# Nanobody design against a C_GCAxxG_C_C family protein

The target is a C_GCAxxG_C_C family protein from Eubacteriales: MTKEEILDLVGSTAREAQIRDDVCSRSLLIGLNEYFGFIPDEMIRASFSLCGGAGASSGSCGCYTCGLLAIGLRYNAPLEDELDDPDLQSIGQQKFMEYRDRFIKEMGSTLCPELQKQVFGRSYIFTDPEDAAVYFTIKDHNVKCAQIVEKAARLTAEMLLEDEE

The starting nanobody, numbered sequentially along its chain, is: QVQLVETGGGSVQAGDSLTLSCAASERISDFALLGWYRQVPGKEREPVAALVVEEDITNYADSVEGRFTISRDNAKNTMYLRMSSLKPEDTAVYYCAASRTILAPLRFLYWGQGTQVTVSS

Predicted structure:
């Protein structure tokens, strides 16, 4: 597959999962795993809890946090190796800061409420019952968020592919 | 298992009113979110109205705002959708739905079997 075909596969798979489930965090990992296959089923299951801006706290975007998990699986050393070679921490840290910078450049923010402003014209604070009620009556909110999920999946895949030579 | 049963559908003329009822098999006050959805054949279900049970907060789709009212009667274990000023565009199968959490994904809501509403011009 060409690079662009891989990005399209990962992006469209993540988009379709978001439309189906409305779980941006898990949908990102499902999309990545369609090509890369290294993400454990347990992590995909656990990633549900990162939706709604980390456990419905309107914090960090679930695509961002789960993107960091995928990057970490690829580039972070096992703990036992890190204990023997502290320089491995600096490699992992460089990678997650690079991912952060790419995410901000492409998406504008790592924060769920800021990304919601881009999609809906306002933010929704999920700990406020009025905002939560409004959010879940928005027609096609799962579909409107799918472009964000697709973009996140593509940028995450792009970074992961840079080491496949 | 939670069962929801809609009644009150039928055929009416444009401008008429109609009230749908949805009887629940358990206490309506035990849910966090109550709602009404509708589906036109070949399209996805769309939200029409929602009620946050604890706070008694309602919200409506733009297309029905000011014409439809969601309500509930805890003593009867029933929620309602009062529809006024009906238009042909309101023709659809109407579903009641309930959730134990306010953040439930659509596919995890409890659903009724649906009732047809047909509005003739």
């Amino acid at each position: 597959m060409t690079k662009e075909e891989i990005l399209d596969l990962v992006g469209s798979t993540a988009r379709e999962a978001q439309i189906r489930d409305d779980v941006c965090s898990r949908s990102l990992l499902i999309g990545l795993n369609e090509y890369f296959g290294f993400i454990p089923d347990e992590m995909i299951r656990a990633s549900f809890s990162l939706c709604g801006g980390a456990g419905a706290s309107s914090g960090s975007c679930g695509c961002y946090t789960c993107g960091l998990l995928a990057i970490g699986l690829r580039y972070n050393a096992p703990l036992e190796d890190e204990l023997d070679d502290p320089d491995l921490q600096s490699i992992g840290q460089q990678k997650f800061m690079e991912y952060r910078d790419r995410f901000i450049k492409e998406m504008g923010s790592t924060l769920c409420p800021e990304l919601q402003k881009q999609v809906f014209g306002r933010s929704y604070i999920f700990t406020d019952p009025e905002d939560a009620a409004v959010y879940f009556t928005i027609k096609d909110h799962n579909v409107k968020c799918a472009q964000i999920v697709e973009k996140a999946a593509r940028l995450t895949a792009e970074m992961l592919l840079e080491d496949e030579e | 298992q939670v069962q929801l049963v809609e009644t009150g559908g039928g055929s009416v003329q444009a401008g008429d009113s109609l009230t749908l009822s949805c009887a629940a098999s358990e206490r309506i006050s035990d849910f966090a979110l109550l709602g009404w959805y509708r589906q036109v054949p070949g399209k996805e279900r769309e939200p029409v109205a929602a009620l946050v049970v604890e706070e008694d907060i309602t919200n409506y789709a733009d297309s029905v705002e000011g014409r439809f009212t969601i309500s509930r009667d805890n003593a009867k274990n029933t929620m309602y959708l009062r529809m006024s000023s009906l238009k042909p565009e309101d023709t659809a199968v109407y579903y009641c739905a309930a959730s134990r959490t306010i953040l439930a994904p659509l596919r995890f809501l409890y659903w009724g079997q649906g009732t047809q509403v047909t509005v003739s011009s």

Every structure and outcome described here is a computed prediction, and none rests on a binding measurement.

1. The edits A32G, V52I and A104S together rank lower than the starting nanobody, which remains the template, the best design so far. Binder V52, in CDR2, originally rests against target A133, while A32 in CDR1 and A104 in CDR3 have no consistent contact. The variant cannot be placed reliably on the target. The larger isoleucine may crowd A133, but the three edits cannot be judged separately.

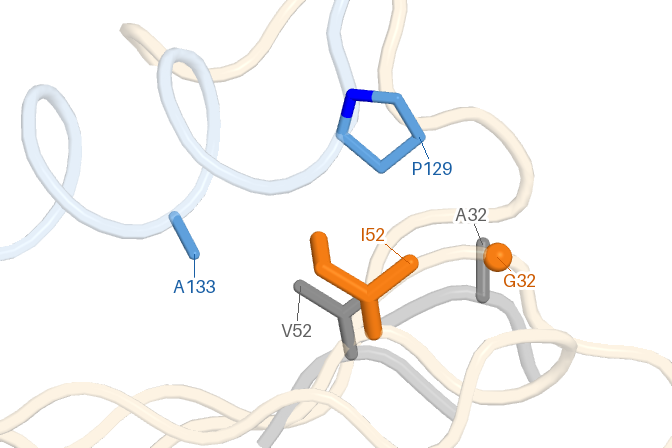
Binder edits V52I and A32G are shown with target P129 and A133, with old side chains in gray, new ones in orange and target residues in blue. In every panel, a dashed line is a polar contact in that particular model; the text follows the consensus of the predictions, so the two can differ.

2. Combining E55N in CDR2 with I102P in CDR3 is predicted to be harmful. In the template, both binder positions touch target P129, and I102 also reaches target A132. Asparagine shortens one side chain and removes its charge, while proline restricts the backbone at the other site. Either could matter, as the model finds no dependable binding arrangement.

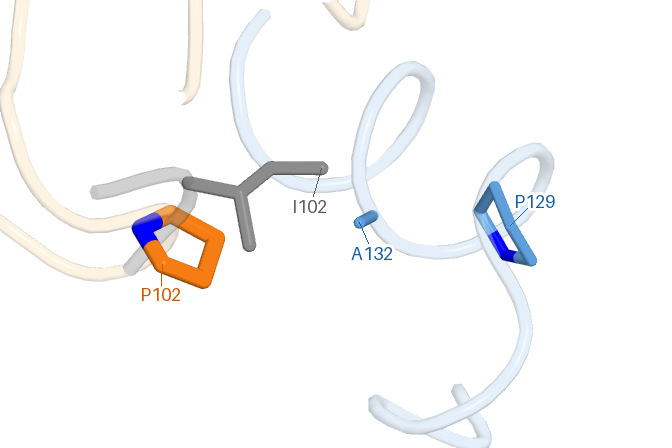
Binder edit I102P is shown with target P129 and A132.

3. On its own, E55T gives a poorer predicted binder. Glutamate can lay the carbon portion of its side chain against a proline ring, such as target P129, while leaving its charge in water. Threonine is shorter and neutral, so lost reach or lost charge could be responsible, though the variant's position is too uncertain to tell.

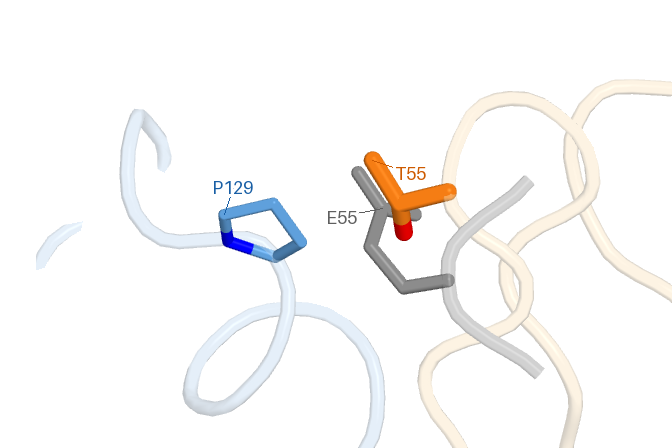
Binder edit E55T is shown with target P129.

4. The CDR2 pair E55Y and I57R is inferior by the score. Binder E55 and I57 lie against target P129 and E130, respectively. In principle, tyrosine can stack on proline and arginine can pair with glutamate, but no trustworthy complex emerges to support either interaction. Residues that look complementary still need suitable geometry.

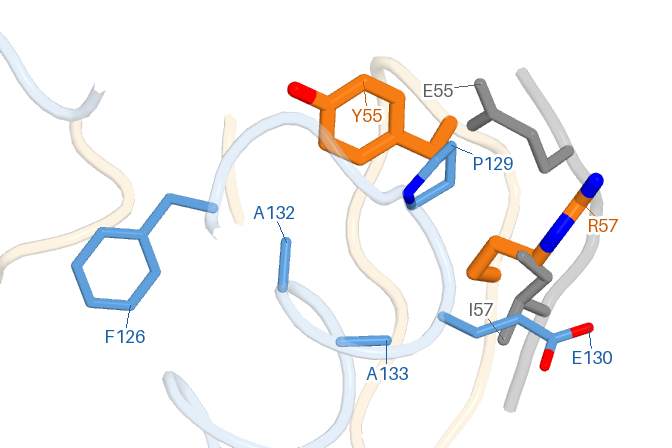
Binder edits I57R and E55Y are shown with target residues including P129, E130 and A133.

5. A variant carrying A50R, V52A and P105A is predicted to weaken binding. In the template's CDR2, A50 grazes target T137 and V52 meets target A133, while P105 in CDR3 lightly touches target D21. The edits add a long charged side chain, trim a nonpolar one and free the loop's backbone. With the docking unresolved, none can be singled out.

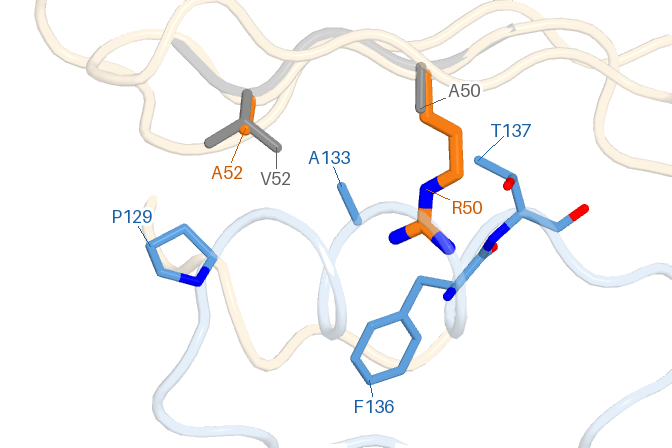
Binder edits A50R and V52A are shown with target P129, A133, F136 and T137, with the variant laid onto the earlier design's pose.

6. The single edit E55L ranks lower. Leucine offers a greasy surface that might suit target P129, yet the variant has no well-defined placement. Since threonine also fares worse here, binder E55 appears to supply more than nonpolar contact. Its charge or flexible shape may matter, though its contacts do not reveal how.

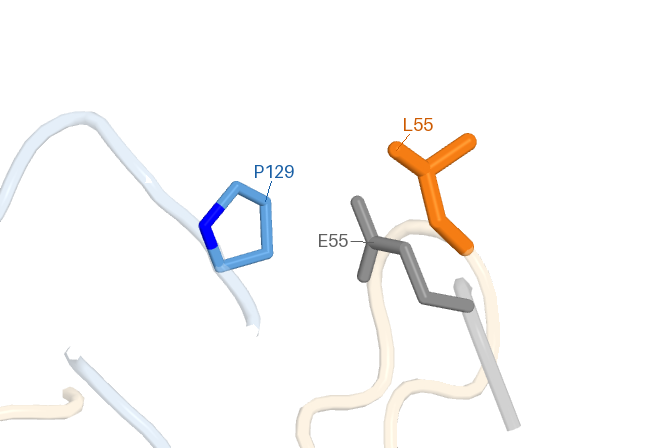
Binder edit E55L is shown with target P129.

7. Together, I102K and L103F in CDR3 are predicted to be harmless, ranking about level with the template, which is kept. Binder I102 originally contacts target P129 and A132, and L103 contacts target F126. The variant's orientation is uncertain, so there is no evidence that the new phenylalanine stacks on F126. The tie hints that the original aliphatic pair is replaceable.

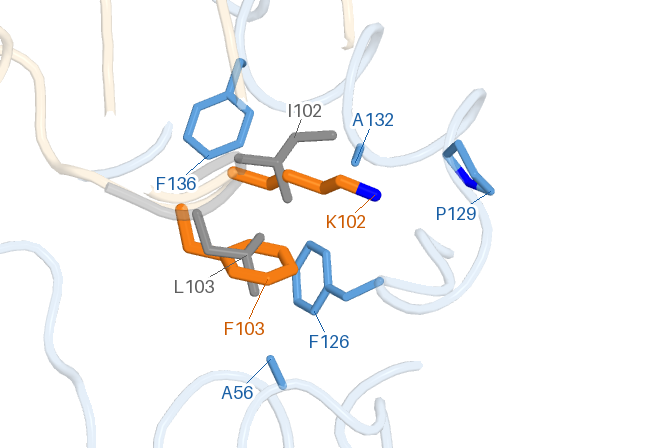
Binder edits L103F and I102K are shown with target residues including F126, P129 and A132.

8. With D56G and I57N in CDR2, the nanobody is a poorer predicted binder. Binder D56 has no regular target partner, whereas I57 leans on target E130. Glycine may loosen the loop, and asparagine offers less nonpolar surface than isoleucine. Both explanations are tentative, since the model does not settle on a complex.

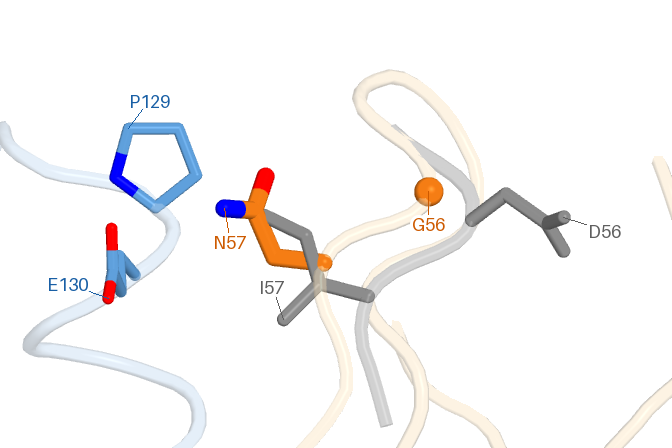
Binder edits I57N and D56G are shown with target P129 and E130.

9. The combination T58V, L103Q and R107V is predicted to strengthen binding and becomes the template. In CDR3, binder R107 sat near target R20, placing like charges together, whereas V107 fits against target D21 and D22. Binder P105 also gains contact with target V23, F48 and C51. Q103 only brushes target F126 and T127, and V58 in CDR2 makes a faint new contact with target A133. Relief of repulsion plausibly lets CDR3 sit closer, although no edit is tested alone.

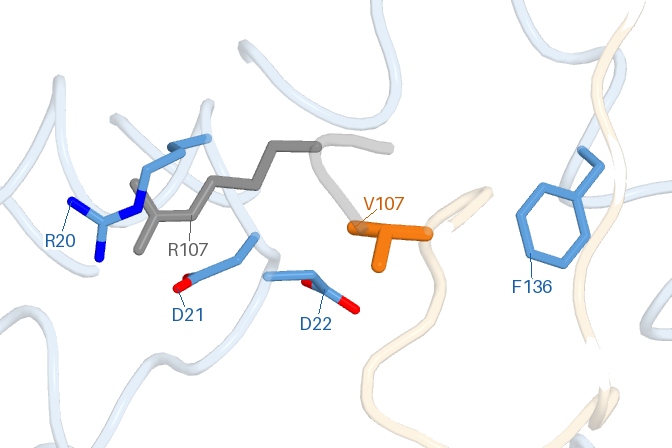
Binder edit R107V is shown with target R20, D21, D22 and F136, with the old binder laid onto the new pose.

10. Pairing N59A with I102S is predicted to be harmful. In CDR2, A59 keeps the contacts with target A133 and V134 but cannot make asparagine's hydrogen bond to target T137. S102 lightly touches target A132 and F136, in place of isoleucine's firmer contact with P129 and A132. Binder A104 gains target F126, but L106 loses target F126, Y135 and its backbone hydrogen bond to D22. The lost hydrogen bonds are a plausible cost, though the two edits are confounded.

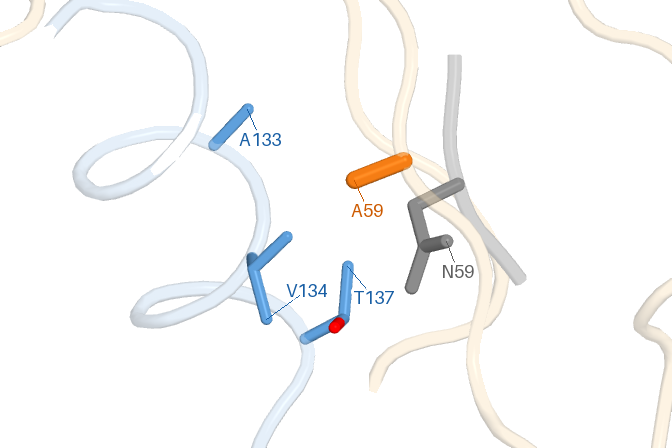
Binder edit N59A is shown with target A133, V134 and T137.

11. The variant with I57F and I102E is inferior by the score. The template's two isoleucines flank target P129, with I57 also touching target E130 and I102 touching target A132. Phenylalanine adds bulk, and glutamate brings negative charge toward a region containing target D128 and E130. Crowding or repulsion is conceivable, but no reliable structure is available to check.

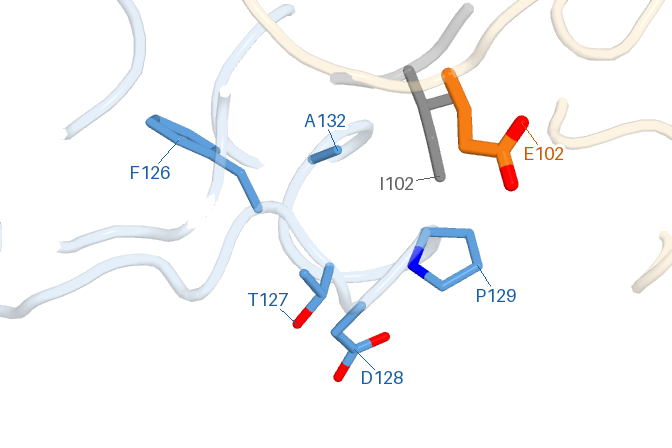
Binder edit I102E is shown with target residues including D128, P129 and A132.

12. Introducing A32G and L106G is predicted to be helpful, and both edits are carried forward. In CDR3, glycine gives up leucine's contacts with target F126, Y135 and F136, but keeps the backbone hydrogen bond to target D22 and adds another to target H141. Binder P105 shifts from target V23 and F48 to G52 and F126, framework E46 gains packing against target K139, and I102 loosens from target A132. Removing the side chain may let the backbone approach more closely. Binder position 32 stays without a consistent contact, though an indirect contribution is possible.

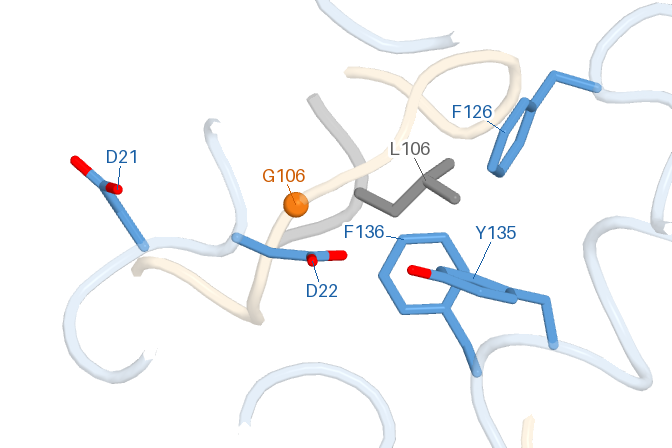
Binder edit L106G is shown with target D21, D22, F126, Y135 and F136.

13. By itself, V107F is predicted to weaken binding. Binder V107 now sits against target D21 and N142, and phenylalanine keeps these contacts while adding target D22 and H141. The wider contact therefore does not explain the result. One possibility is that a large nonpolar ring shields these polar groups from water without replacing their hydrogen bonds.

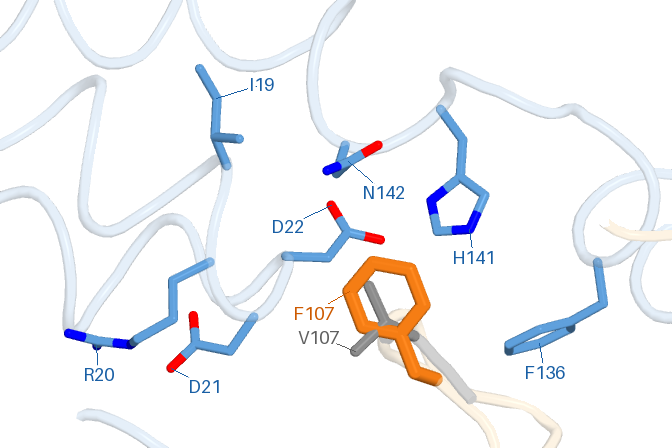
Binder edit V107F is shown with target residues including D21, D22, H141 and N142.

14. A variant combining N59S, I102L and F108V ranks lower. Serine still touches target A133 and V134 but lacks the hydrogen bond to target T137, as alanine did. L102 meets target A132 more fully, while V108 in CDR3 loses phenylalanine's contact with target F136. Framework P47 picks up that ring, but binder G106 loses its backbone hydrogen bonds and V107 leaves target D21. These losses probably outweigh the added packing, with each edit's share unknown.

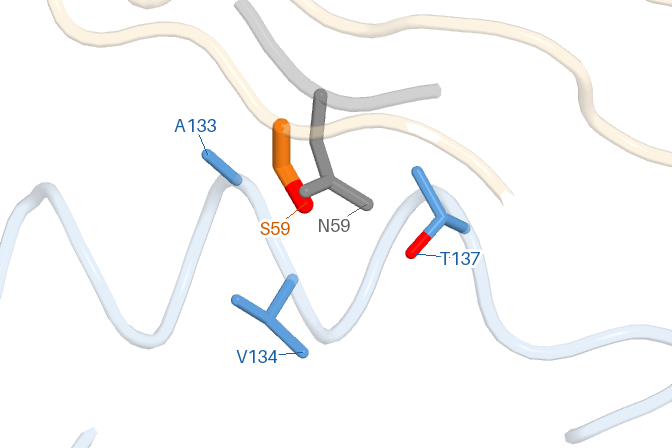
Binder edit N59S is shown with target A133, V134 and T137.

15. Made alone, I102S gives a far better predicted binder, which becomes the template. Isoleucine was only skimming target A132, and serine makes light contacts with target F126, A132 and F136. The clearer gains are in CDR2, where binder A50 now packs against target F136 and V52 against target A132. A smaller residue at 102 may allow the surfaces to close together. The same edit ranked lower in variant 10, which suggests that N59A or the earlier template, still carrying L106, masked its benefit.

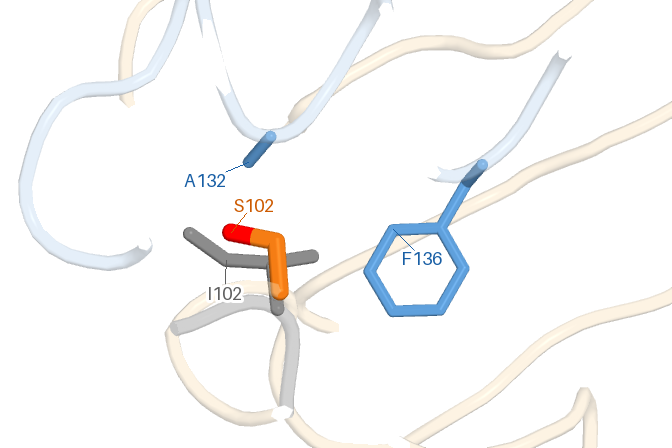
Binder edit I102S is shown with target A132 and F136.

16. Restoring three starting residues through S102I, Q103L and G106L is predicted to be very harmful. I102 touches target P129, and L103 only grazes target A56. L106 lies against target D21 and F48, without glycine's backbone hydrogen bonds to D22 and H141. Binder A104 and V107 gain contacts with target F126 and F136, respectively, but A50, V52 and E46 lose theirs with target F136, A132 and K139. This fits the idea that bulk at 102 and 106 obstructs a close fit, although the edits are not separated.

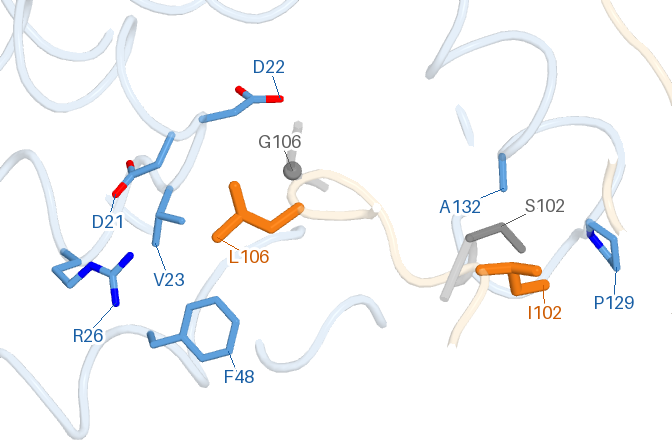
Binder edits G106L and S102I are shown with target residues including D21, F48, P129 and A132.

17. The CDR3 edits P105R, G106N and F108P together rank far lower. R105 forms a salt bridge and a hydrogen bond with target D22, keeps target G52 and F126, and exchanges C51 for Y135. N106 bonds to the backbone of target D21, but glycine's backbone bonds to D22 and H141 are gone. P108 loses target F136, and binder V107 moves onto that ring, leaving target D21 and N142. The new polar contacts apparently cannot compensate for rearranging the loop.

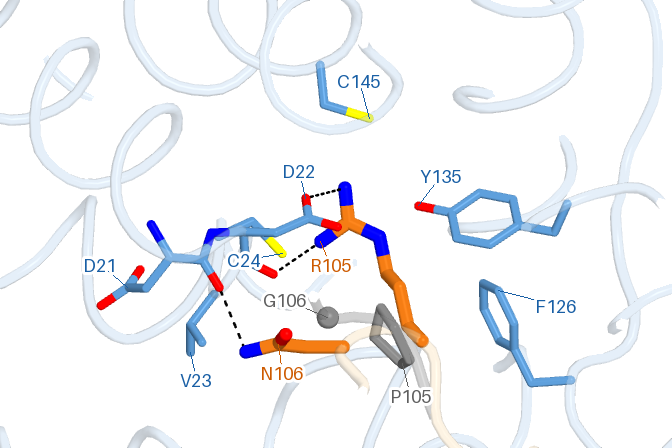
Binder edits P105R and G106N are shown with target residues including D21, D22, F126 and Y135.

18. Alone, A104S is predicted to be harmless, with about the same rank, and the template is retained. Like alanine, serine lightly touches target A56, F126 and F136. It also brushes target C51, while binder V52 loses its contact with target A132. This CDR3 position seems to accept either small residue, with no evident benefit from the hydroxyl.

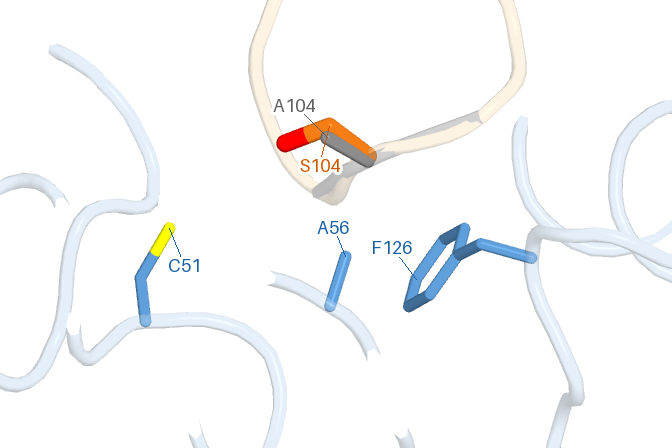
Binder edit A104S is shown with target C51, A56 and F126.

The best design overall is variant 15, which carries A32G, T58V, I102S, L103Q, L106G and R107V. It ranks far higher than the start, and its interface is predicted with confidence.

Its sequence is: QVQLVETGGGSVQAGDSLTLSCAASERISDFGLLGWYRQVPGKEREPVAALVVEEDIVNYADSVEGRFTISRDNAKNTMYLRMSSLKPEDTAVYYCAASRTSQAPGVFLYWGQGTQVTVSS

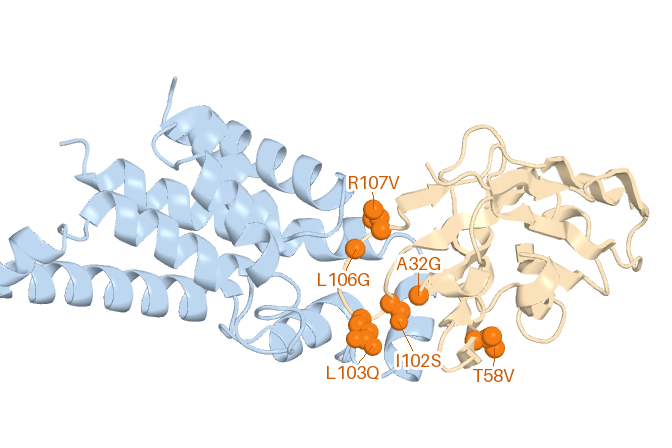
The whole final complex is shown with the target in pale blue, the binder in pale orange and the side chains that differ from the start as orange spheres.

Along the target's helical face from P129 to T137, the predictions favor close packing by modest side chains. Binder V52 and I57 cover target P129, E130, A132 and A133, and E55 is preferred beside P129 over threonine or leucine. Binder N59 supplies a hydrogen bond to target T137 that neither alanine nor serine retains. Target F136 is met by nonpolar binder residues L33, A50 and F108, while framework E46 and P47 rest against target K139.

In CDR3, the predictions favor compact residues that leave room for the backbone. Serine at 102 has the clearest support, from a single edit. Binder P105 fits against target C51, G52 and F126, G106 bonds through its backbone to target D22 and H141, and V107 offers a small neutral surface to target D21 and N142. The support for P105, G106, N59 and F108 comes from combined edits and is less direct. The features to avoid are bulk at binder positions 102 and 106, an aromatic ring at 107, probably a positive charge near target R20, and new side-chain contacts that cost the loop its backbone hydrogen bonds.